The target is large ribosomal subunit protein uL29 from a Gammaproteobacteria bacterium.

Target sequence (residues cited without a prefix): MSRKNVKERARSLQALRGKTRSELRDELAELRKEQFKLRMASASGQPARPDQHAKAAGKVARVKTVLNEMDRAQAAAGSK

Starting antibody Fv (heavy chain H: and light chain L:, each numbered sequentially): VH: DVQLQESGPSLVKPSQTLSLTCSVTGDSISKNPWSWIRKFPGNRLEYMGYVDSSGYTNYNPSLKSRISITRDTSKNQYYLDLNSVTTEDTATYYCANLQNFYWGQGTLVTVSA VL: DIVLTQSPATLSVTPGNSVSLSCRASQSIELALHWYQQKSHESPRLLIKYDDDLASGIPSRFRGRGRGTRFRLSINSVETEDFGMYFCQQAFLMPWTFGGGTKLEIK

Modelled complex:
Amino acid sequence: MSRKNVKERARSLQALRGKTRSELRDELAELRKEQFKLRMASASGQPARPDQHAKAAGKVARVKTVLNEMDRAQAAAGSK
Amino acid sequence: DVQLQESGPSLVKPSQTLSLTCSVTGDSISKNPWSWIRKFPGNRLEYMGYVDSSGYTNYNPSLKSRISITRDTSKNQYYLDLNSVTTEDTATYYCANLQNFYWGQGTLVTVSA
Amino acid sequence: DIVLTQSPATLSVTPGNSVSLSCRASQSIELALHWYQQKSHESPRLLIKYDDDLASGIPSRFRGRGRGTRFRLSINSVETEDFGMYFCQQAFLMPWTFGGGTKLEIK
Repeated sequence: MSRKNVKERARSLQALRGKTRSELRDELAELRKEQFKLRMASASGQPARPDQHAKAAGKVARVKTVLNEMDRAQAAAGSK
Repeated sequence: DVQLQESGPSLVKPSQTLSLTCSVTGDSISKNPWSWIRKFPGNRLEYMGYVDSSGYTNYNPSLKSRISITRDTSKNQYYLDLNSVTTEDTATYYCANLQNFYWGQGTLVTVSA
Repeated sequence: DIVLTQSPATLSVTPGNSVSLSCRASQSIELALHWYQQKSHESPRLLIKYDDDLASGIPSRFRGRGRGTRFRLSINSVETEDFGMYFCQQAFLMPWTFGGGTKLEIK
């Protein structure tokens, strides 16, 4: 992975950590809609570029990473 | 021009609660997470935790049973409560916004009998 | 927790010479490393974010280089205003952690 792409991933994670749980859930829903549109375009003979599929999947993974961080922190706080 | 200013007592007795206020001017605490960080004698820095715009908190596990971070958006202030302090909690306490890299001036709190 | 080890603990330099400070992480943090300067009785000042992005208002004599577990901060032609403490901070995994610092002092 290129240095530019590694930095963009780090910046993306930092930006996501600035969001609330509700905002992250909304973003995940929008990303799932984007993934669906990409699959529909492929099925109708207008395939998206391969990097668009990879970019969408990467964003989903990062949102899930931050949501998992929040879930772990909540479990630790609640367990006392 | 964003400024963060810590305030509170400079001396706290063991077993008491250390309570600090961060007053923020030039930006709204209703956005982004807002953090507390402390620097011990000997220059060791420790990230303590944050509170976000929804009131969600994320604490360093080393402090989770003793720490509380809260906020009052009408005053544009957020707060640190650290319970059951010992002399090992003597440190300079900073408020910070690490999304934008804003730091307060820091306030020394000494825990001593 | 990710441990950041800074070396050397103290670095003595004559103004005009160049130096390099080391920060090593206990596991890969990719490029999620920030560098701060802290002078006596001041708050930390951001120098470099994400390994090599110079912060606003920071002189170009400061340069970051690294990836993964090994990072360096270079200061070309040290000026008298550069003496003080330098800390690295990882922003890869919560809780965020800091290195133990390097003191840059006049030789």

All structures and binding effects described here are computed, and none has been measured.

What happens when H:D52L, H:S54D and H:L98M are made together? In CDR-H2, H:D52 only grazes the target's K19, T20 and M70, and H:S54 rests on T20. In CDR-H3, the backbone of H:L98 hydrogen-bonds to Q14. The step is predicted to be helpful, and this design becomes the parent for the next substitutions. H:L52 now packs on G18 and H:D54 stays on T20, while H:M98 loses the hydrogen bond. Leucine may suit the exposed backbone at a glycine better than a charged group does, though no substitution can be credited alone.

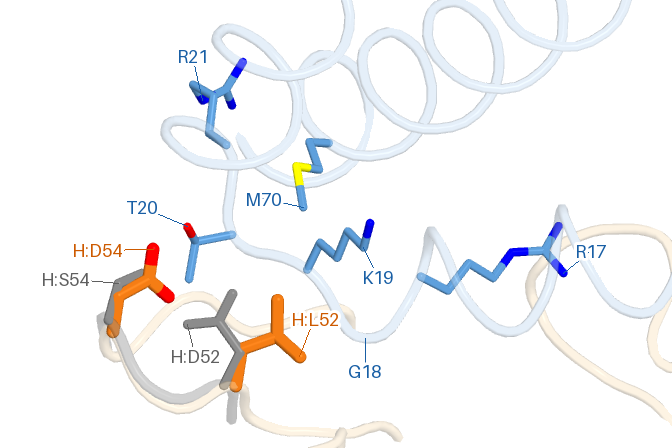
H:D52L and H:S54D near target residues R17 to R21 and M70, with old side chains gray, new ones orange and the target blue. The close-ups each come from a single predicted structure, whose polar contacts are dashed; the description keeps to bonds found in a majority of the models.

How do L:F92L and L:M94K fare in CDR-L3? The backbone of L:F92 hydrogen-bonds to R17, and L:M94 lies against E69. The pair is expected to reduce affinity, so the parent stays. The backbone bond survives, and L:K94 forms a salt bridge with E69 but also presses close to the positive R17. Repulsion may outweigh the new bridge, although losing the phenyl ring could also contribute.

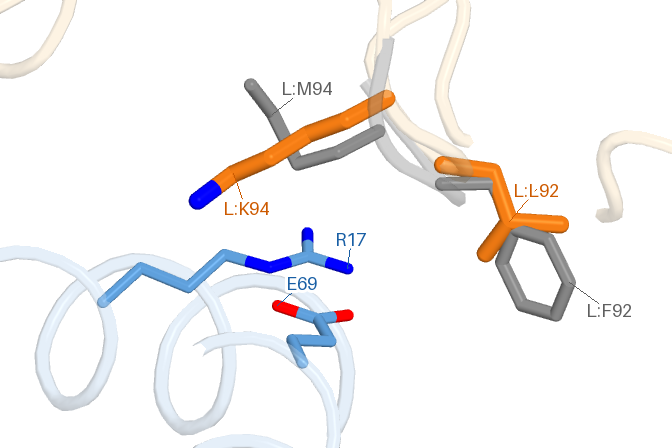
L:M94K and L:F92L with the target's R17 and E69.

What about L:F92Y alone, at that same link to R17? It is predicted to be harmless, with no gain, and is not kept. Tyrosine makes the same backbone bond, which plausibly has little use for an added hydroxyl on the side chain.

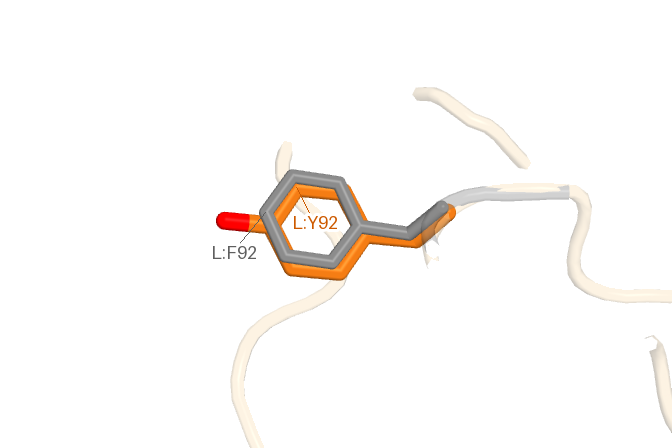
L:F92Y, with no target residue close enough to be drawn.

And if L:F92W comes with L:D53Q? Besides the bond from L:F92 to R17, this involves L:D53 in CDR-L2, which forms salt bridges with K7 and R11. Affinity is expected to fall sharply, and both are discarded. L:W92 keeps the backbone bond and adds packing on L13, but L:Q53 offers only a hydrogen bond to R11. Removing a negative charge from between two basic residues is the likelier cause, though the bulky tryptophan is not cleared.

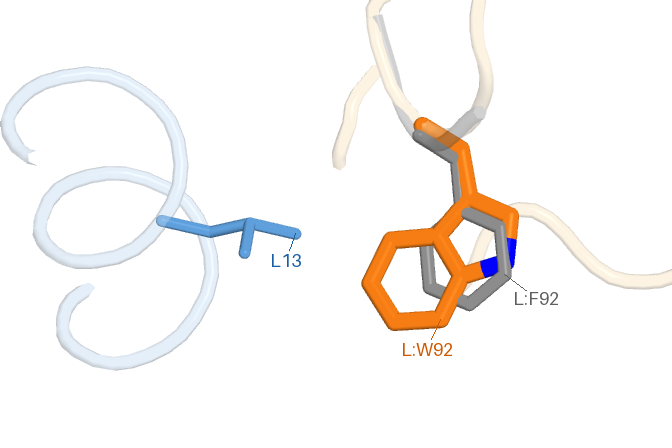
L:F92W beside the target's L13.

What follows from H:Y50F with L:Y50G? H:Y50 brushes R17, whereas L:Y50, in CDR-L2, packs on A10 and R11. This step is predicted to be very harmful and is dropped. H:F50 still brushes R17, but L:G50 has only a faint contact with K7. Glycine has no side chain to cover the target helix, so the lost light-chain packing probably explains the result.

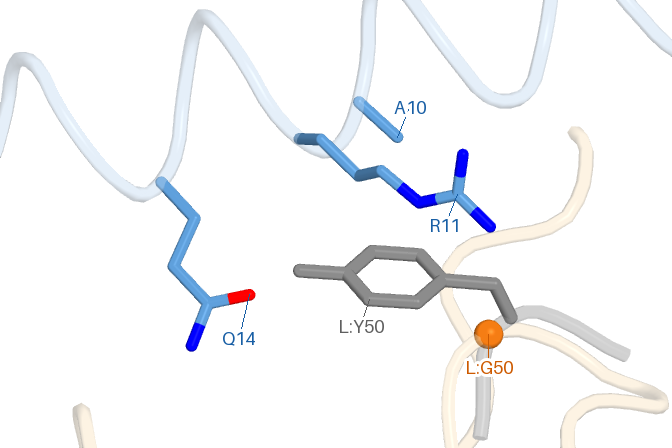
L:Y50G with the target's A10, R11 and Q14.

Suppose L:Y50I is combined with H:P33L and H:L52G? L:Y50 covers A10 and R11, while H:P33, in CDR-H1, and H:L52 both sit against G18. A large reduction in affinity is expected, and the parent is retained. L:I50 packs on K7 and R11, H:L33 shifts to R17, and H:G52 makes no lasting contact. New hydrogen bonds from H:S53 and H:D54 to the target backbone apparently cannot make up for the changed packing around G18 and A10, but the three effects cannot be separated.

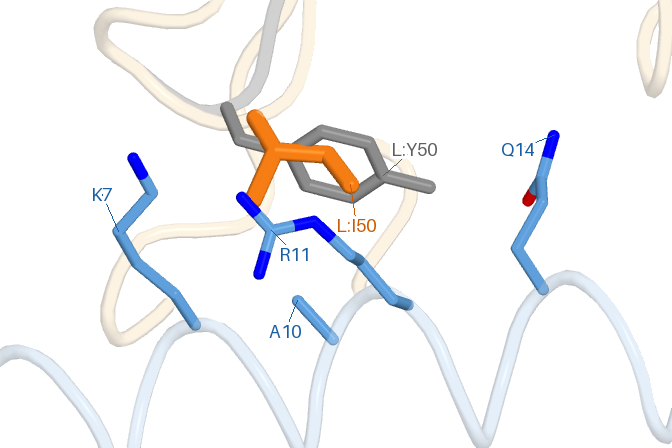
L:Y50I with the target's K7, A10, R11 and Q14.

What do H:Y56H and L:Y50N do? H:Y56, in CDR-H2, lies on M70 and A73, and L:Y50 on A10 and R11. Together they are predicted to be harmful, and neither is kept. H:H56 holds M70 but loses A73, and L:N50 hardly reaches the helix. Both replacements are smaller and polar, and probably cover these largely nonpolar patches less well.

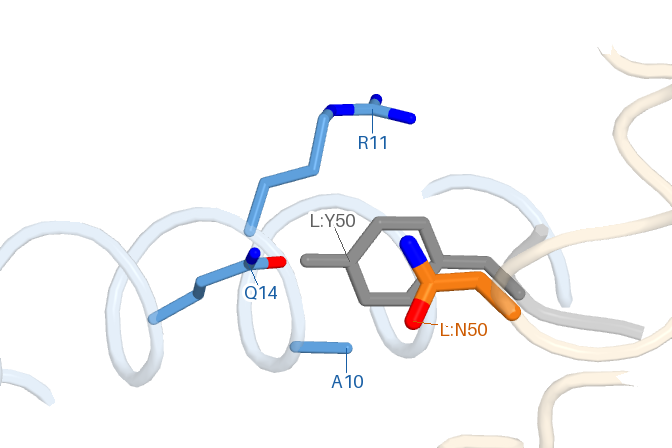
L:Y50N with the target's A10, R11 and Q14.

What does H:P33A do by itself, where proline packs on G18? It is expected to enhance affinity, and the result becomes the parent. Alanine makes only light contact with R17 and G18, but the neighboring H:N32 gains a backbone-to-backbone hydrogen bond with G18, and H:M98 regains the bond to Q14. Removing the proline ring may let the loop settle against the target, so a substitution can act through its neighbors.

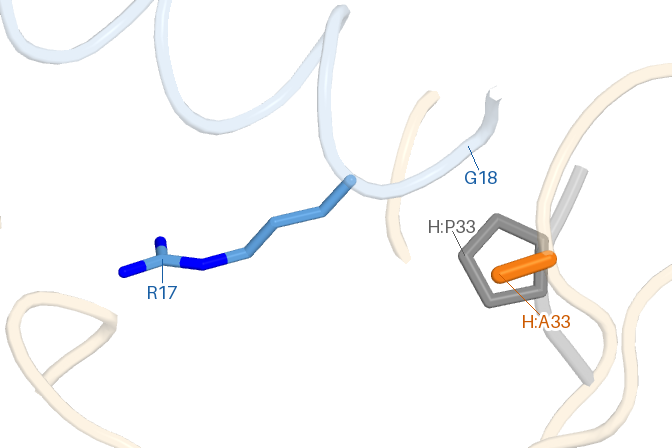
H:P33A beside the target's R17 and G18.

How does L:D51A turn out, given that this CDR-L2 aspartate forms a salt bridge with R3? The change is predicted to be harmless but no improvement, so aspartate stays. Alanine gives up the bridge and scarcely meets R3. L:D52 also pairs with that arginine, which may make the first acid dispensable.

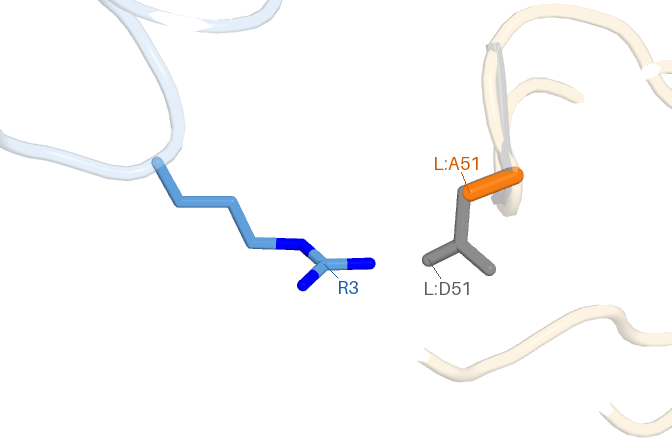
L:D51A beside the target's R3.

What comes of H:A33F, H:Y50T and L:Y50D together? H:A33 skims R17 and G18, H:Y50 skims R17, and L:Y50 now packs on K7, A10 and R11. The combination is predicted to be severely harmful and is rejected. The complex cannot be modelled with confidence, so there are no new contacts to interpret. Crowding at H:33 and the loss of two aromatic rings are possible causes.

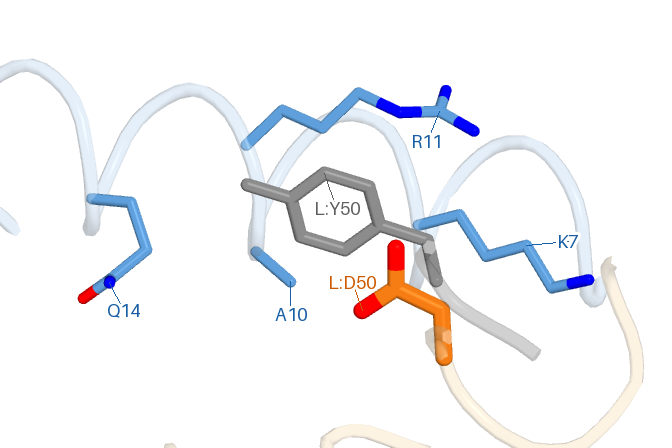
L:Y50D with the target's K7, A10, R11 and Q14.

Where do L:A91S and L:M94L lead? The backbone of L:A91 hydrogen-bonds to R17, while L:M94 has no stable target contact in this parent. The step is expected to enhance affinity, and both substitutions enter the parent. L:S91 keeps its bond and adds packing on Q14, and L:L94 packs on R17, although H:M98 loses its bond to Q14. Leucine can lie along arginine without the repulsion lysine brought, but the gain may come from either substitution.

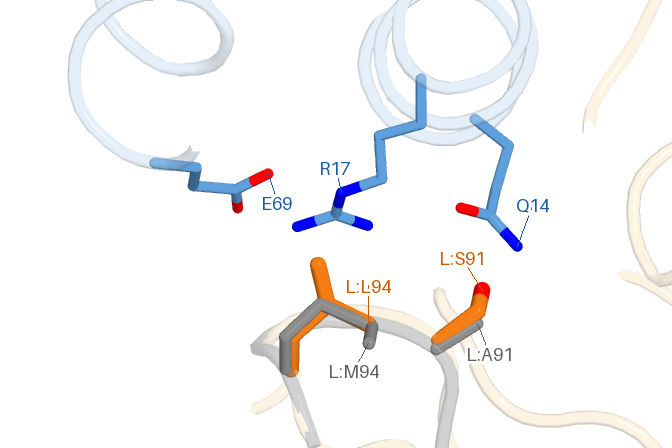
L:A91S and L:M94L with the target's Q14, R17 and E69.

What of L:E30D with L:S91T? L:E30, in CDR-L1, forms a salt bridge with R9, and L:S91 contacts Q14 and R17. Predicted affinity is essentially unchanged, as is the parent. L:D30 preserves the bridge and touches V6, while L:T91 keeps the R17 bond but loses the Q14 packing. L:D52 also loses its bridge to R3. Small gains and losses may cancel.

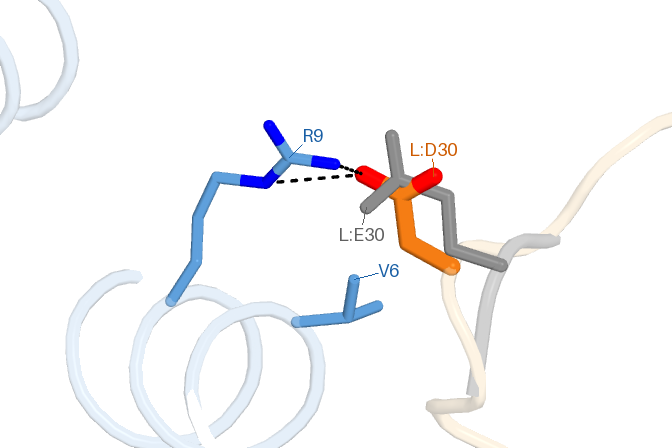
L:E30D with the target's V6 and R9.

How do H:A33S and L:Y50W compare with the parent? H:A33 lightly touches R17 and G18, and L:Y50 spans K7, A10 and R11. They are predicted to be harmless without being helpful, and are not adopted. Serine sits much as alanine does, while tryptophan retains the three packing partners and adds Q14. This fits a preference for a small residue at H:33 and a broad aromatic face at L:50.

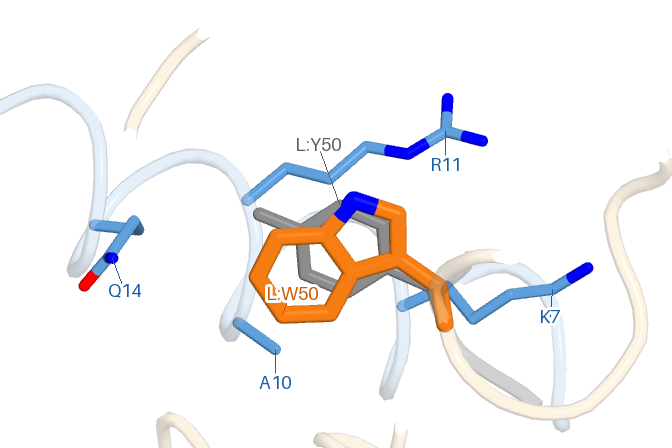
L:Y50W with the target's K7, A10, R11 and Q14.

What is the effect of H:D54N, where aspartate rests on T20? No real change in affinity is expected, and the parent stands. Asparagine has nearly the same shape and packs on T20 too, suggesting that the negative charge matters little here.

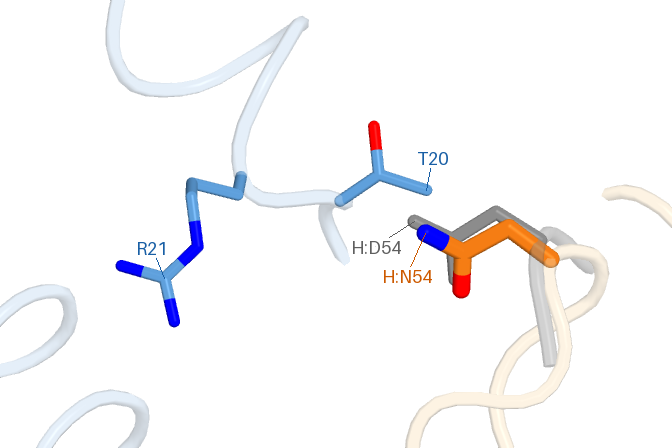
H:D54N with the target's T20 and R21.

And H:Y50F on its own, at the fringe of R17? It is predicted to be harmless and is left out for lack of gain. Phenylalanine makes the same faint contact, so the hydroxyl seems unnecessary. Although the parent has since changed, this points to L:Y50G as the source of the earlier large loss.

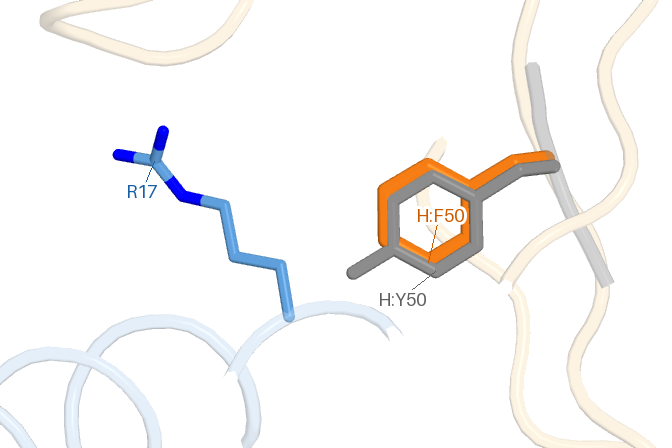
H:Y50F beside the target's R17.

What happens with L:L31W in CDR-L1, where leucine nestles against R3, V6 and K7? The substitution is expected to reduce affinity and is set aside. Tryptophan touches the same residues, but L:Y50 loses its packing on K7 and the framework residue L:G66 loses its backbone bond to R3. The larger ring probably pushes this end of the helix away from those partners.

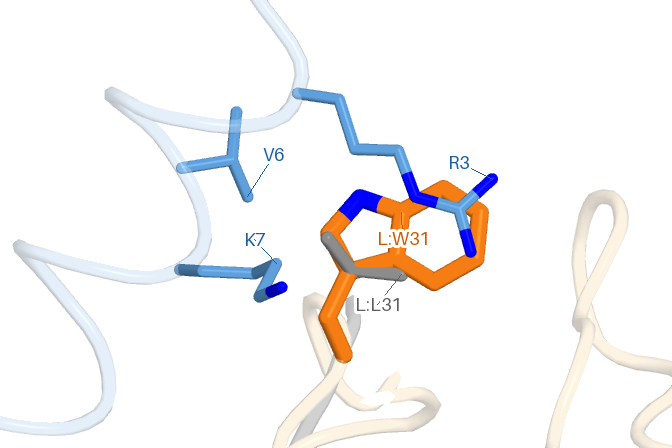
L:L31W with the target's R3, V6 and K7.

How does the design respond to H:Y56D, H:N58W and L:F92G? H:Y56 covers M70 and A73, H:N58 just reaches A73, and L:F92 bonds to R17 through its backbone. The step is predicted to be harmful, leaving the parent in place. H:D56 trades its packing for a salt bridge with R21, H:W58 packs on A73, and L:G92 keeps the backbone bond. Uncovering M70 may cost more than the bridge returns, though glycine could also loosen CDR-L3, and L:D52 loses its bridge to R3.

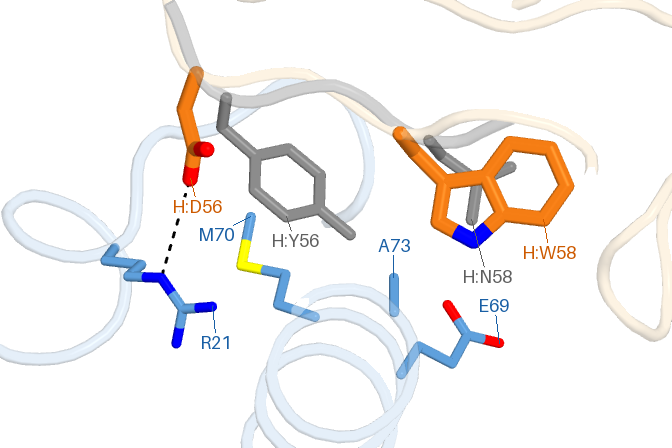
H:Y56D and H:N58W with the target's R21, E69, M70 and A73.

The best design carries H:P33A, H:D52L, H:S54D, H:L98M, L:A91S and L:M94L. It has a confidently modelled interface and is predicted to bind far better than the starting antibody.

Its sequence is: VH: DVQLQESGPSLVKPSQTLSLTCSVTGDSISKNAWSWIRKFPGNRLEYMGYVLSDGYTNYNPSLKSRISITRDTSKNQYYLDLNSVTTEDTATYYCANMQNFYWGQGTLVTVSA VL: DIVLTQSPATLSVTPGNSVSLSCRASQSIELALHWYQQKSHESPRLLIKYDDDLASGIPSRFRGRGRGTRFRLSINSVETEDFGMYFCQQSFLLPWTFGGGTKLEIK

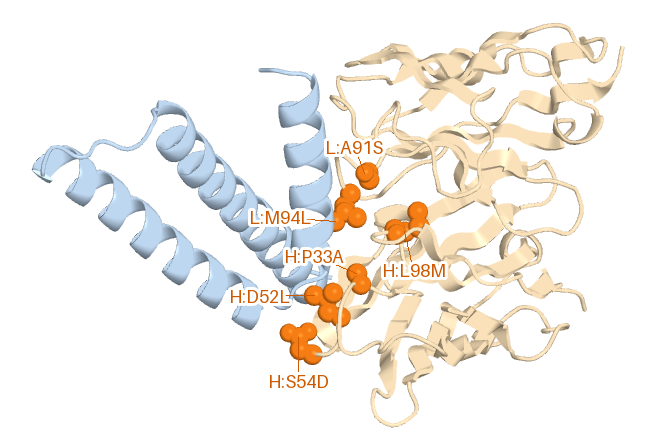
The whole final complex, with the target pale blue, the binder pale orange and side chains that differ from the start as orange spheres.

So what does this target want from a binder? Along its basic N-terminal helix, the predictions favor acids facing K7, R11 and R9, most clearly L:D53, with L:D52 and an acid at L:30 alongside, while L:D51 can be spared. They favor tyrosine or tryptophan at L:50 over K7, A10 and R11, and leucine rather than tryptophan at L:31.

Around R17 and G18, the favored design uses backbone hydrogen bonds from L:91, L:92 and H:N32, supported by a small residue at H:33, serine or threonine at L:91, phenylalanine or tyrosine at L:92, and leucines at H:52 and L:94. H:Y56 covers M70 and A73. Several of these preferences rest on substitutions made in combination. The predictions argue against a positive charge beside R17, added bulk at L:31 or H:33, and giving up aromatic packing at L:50 or H:56, even in exchange for a salt bridge.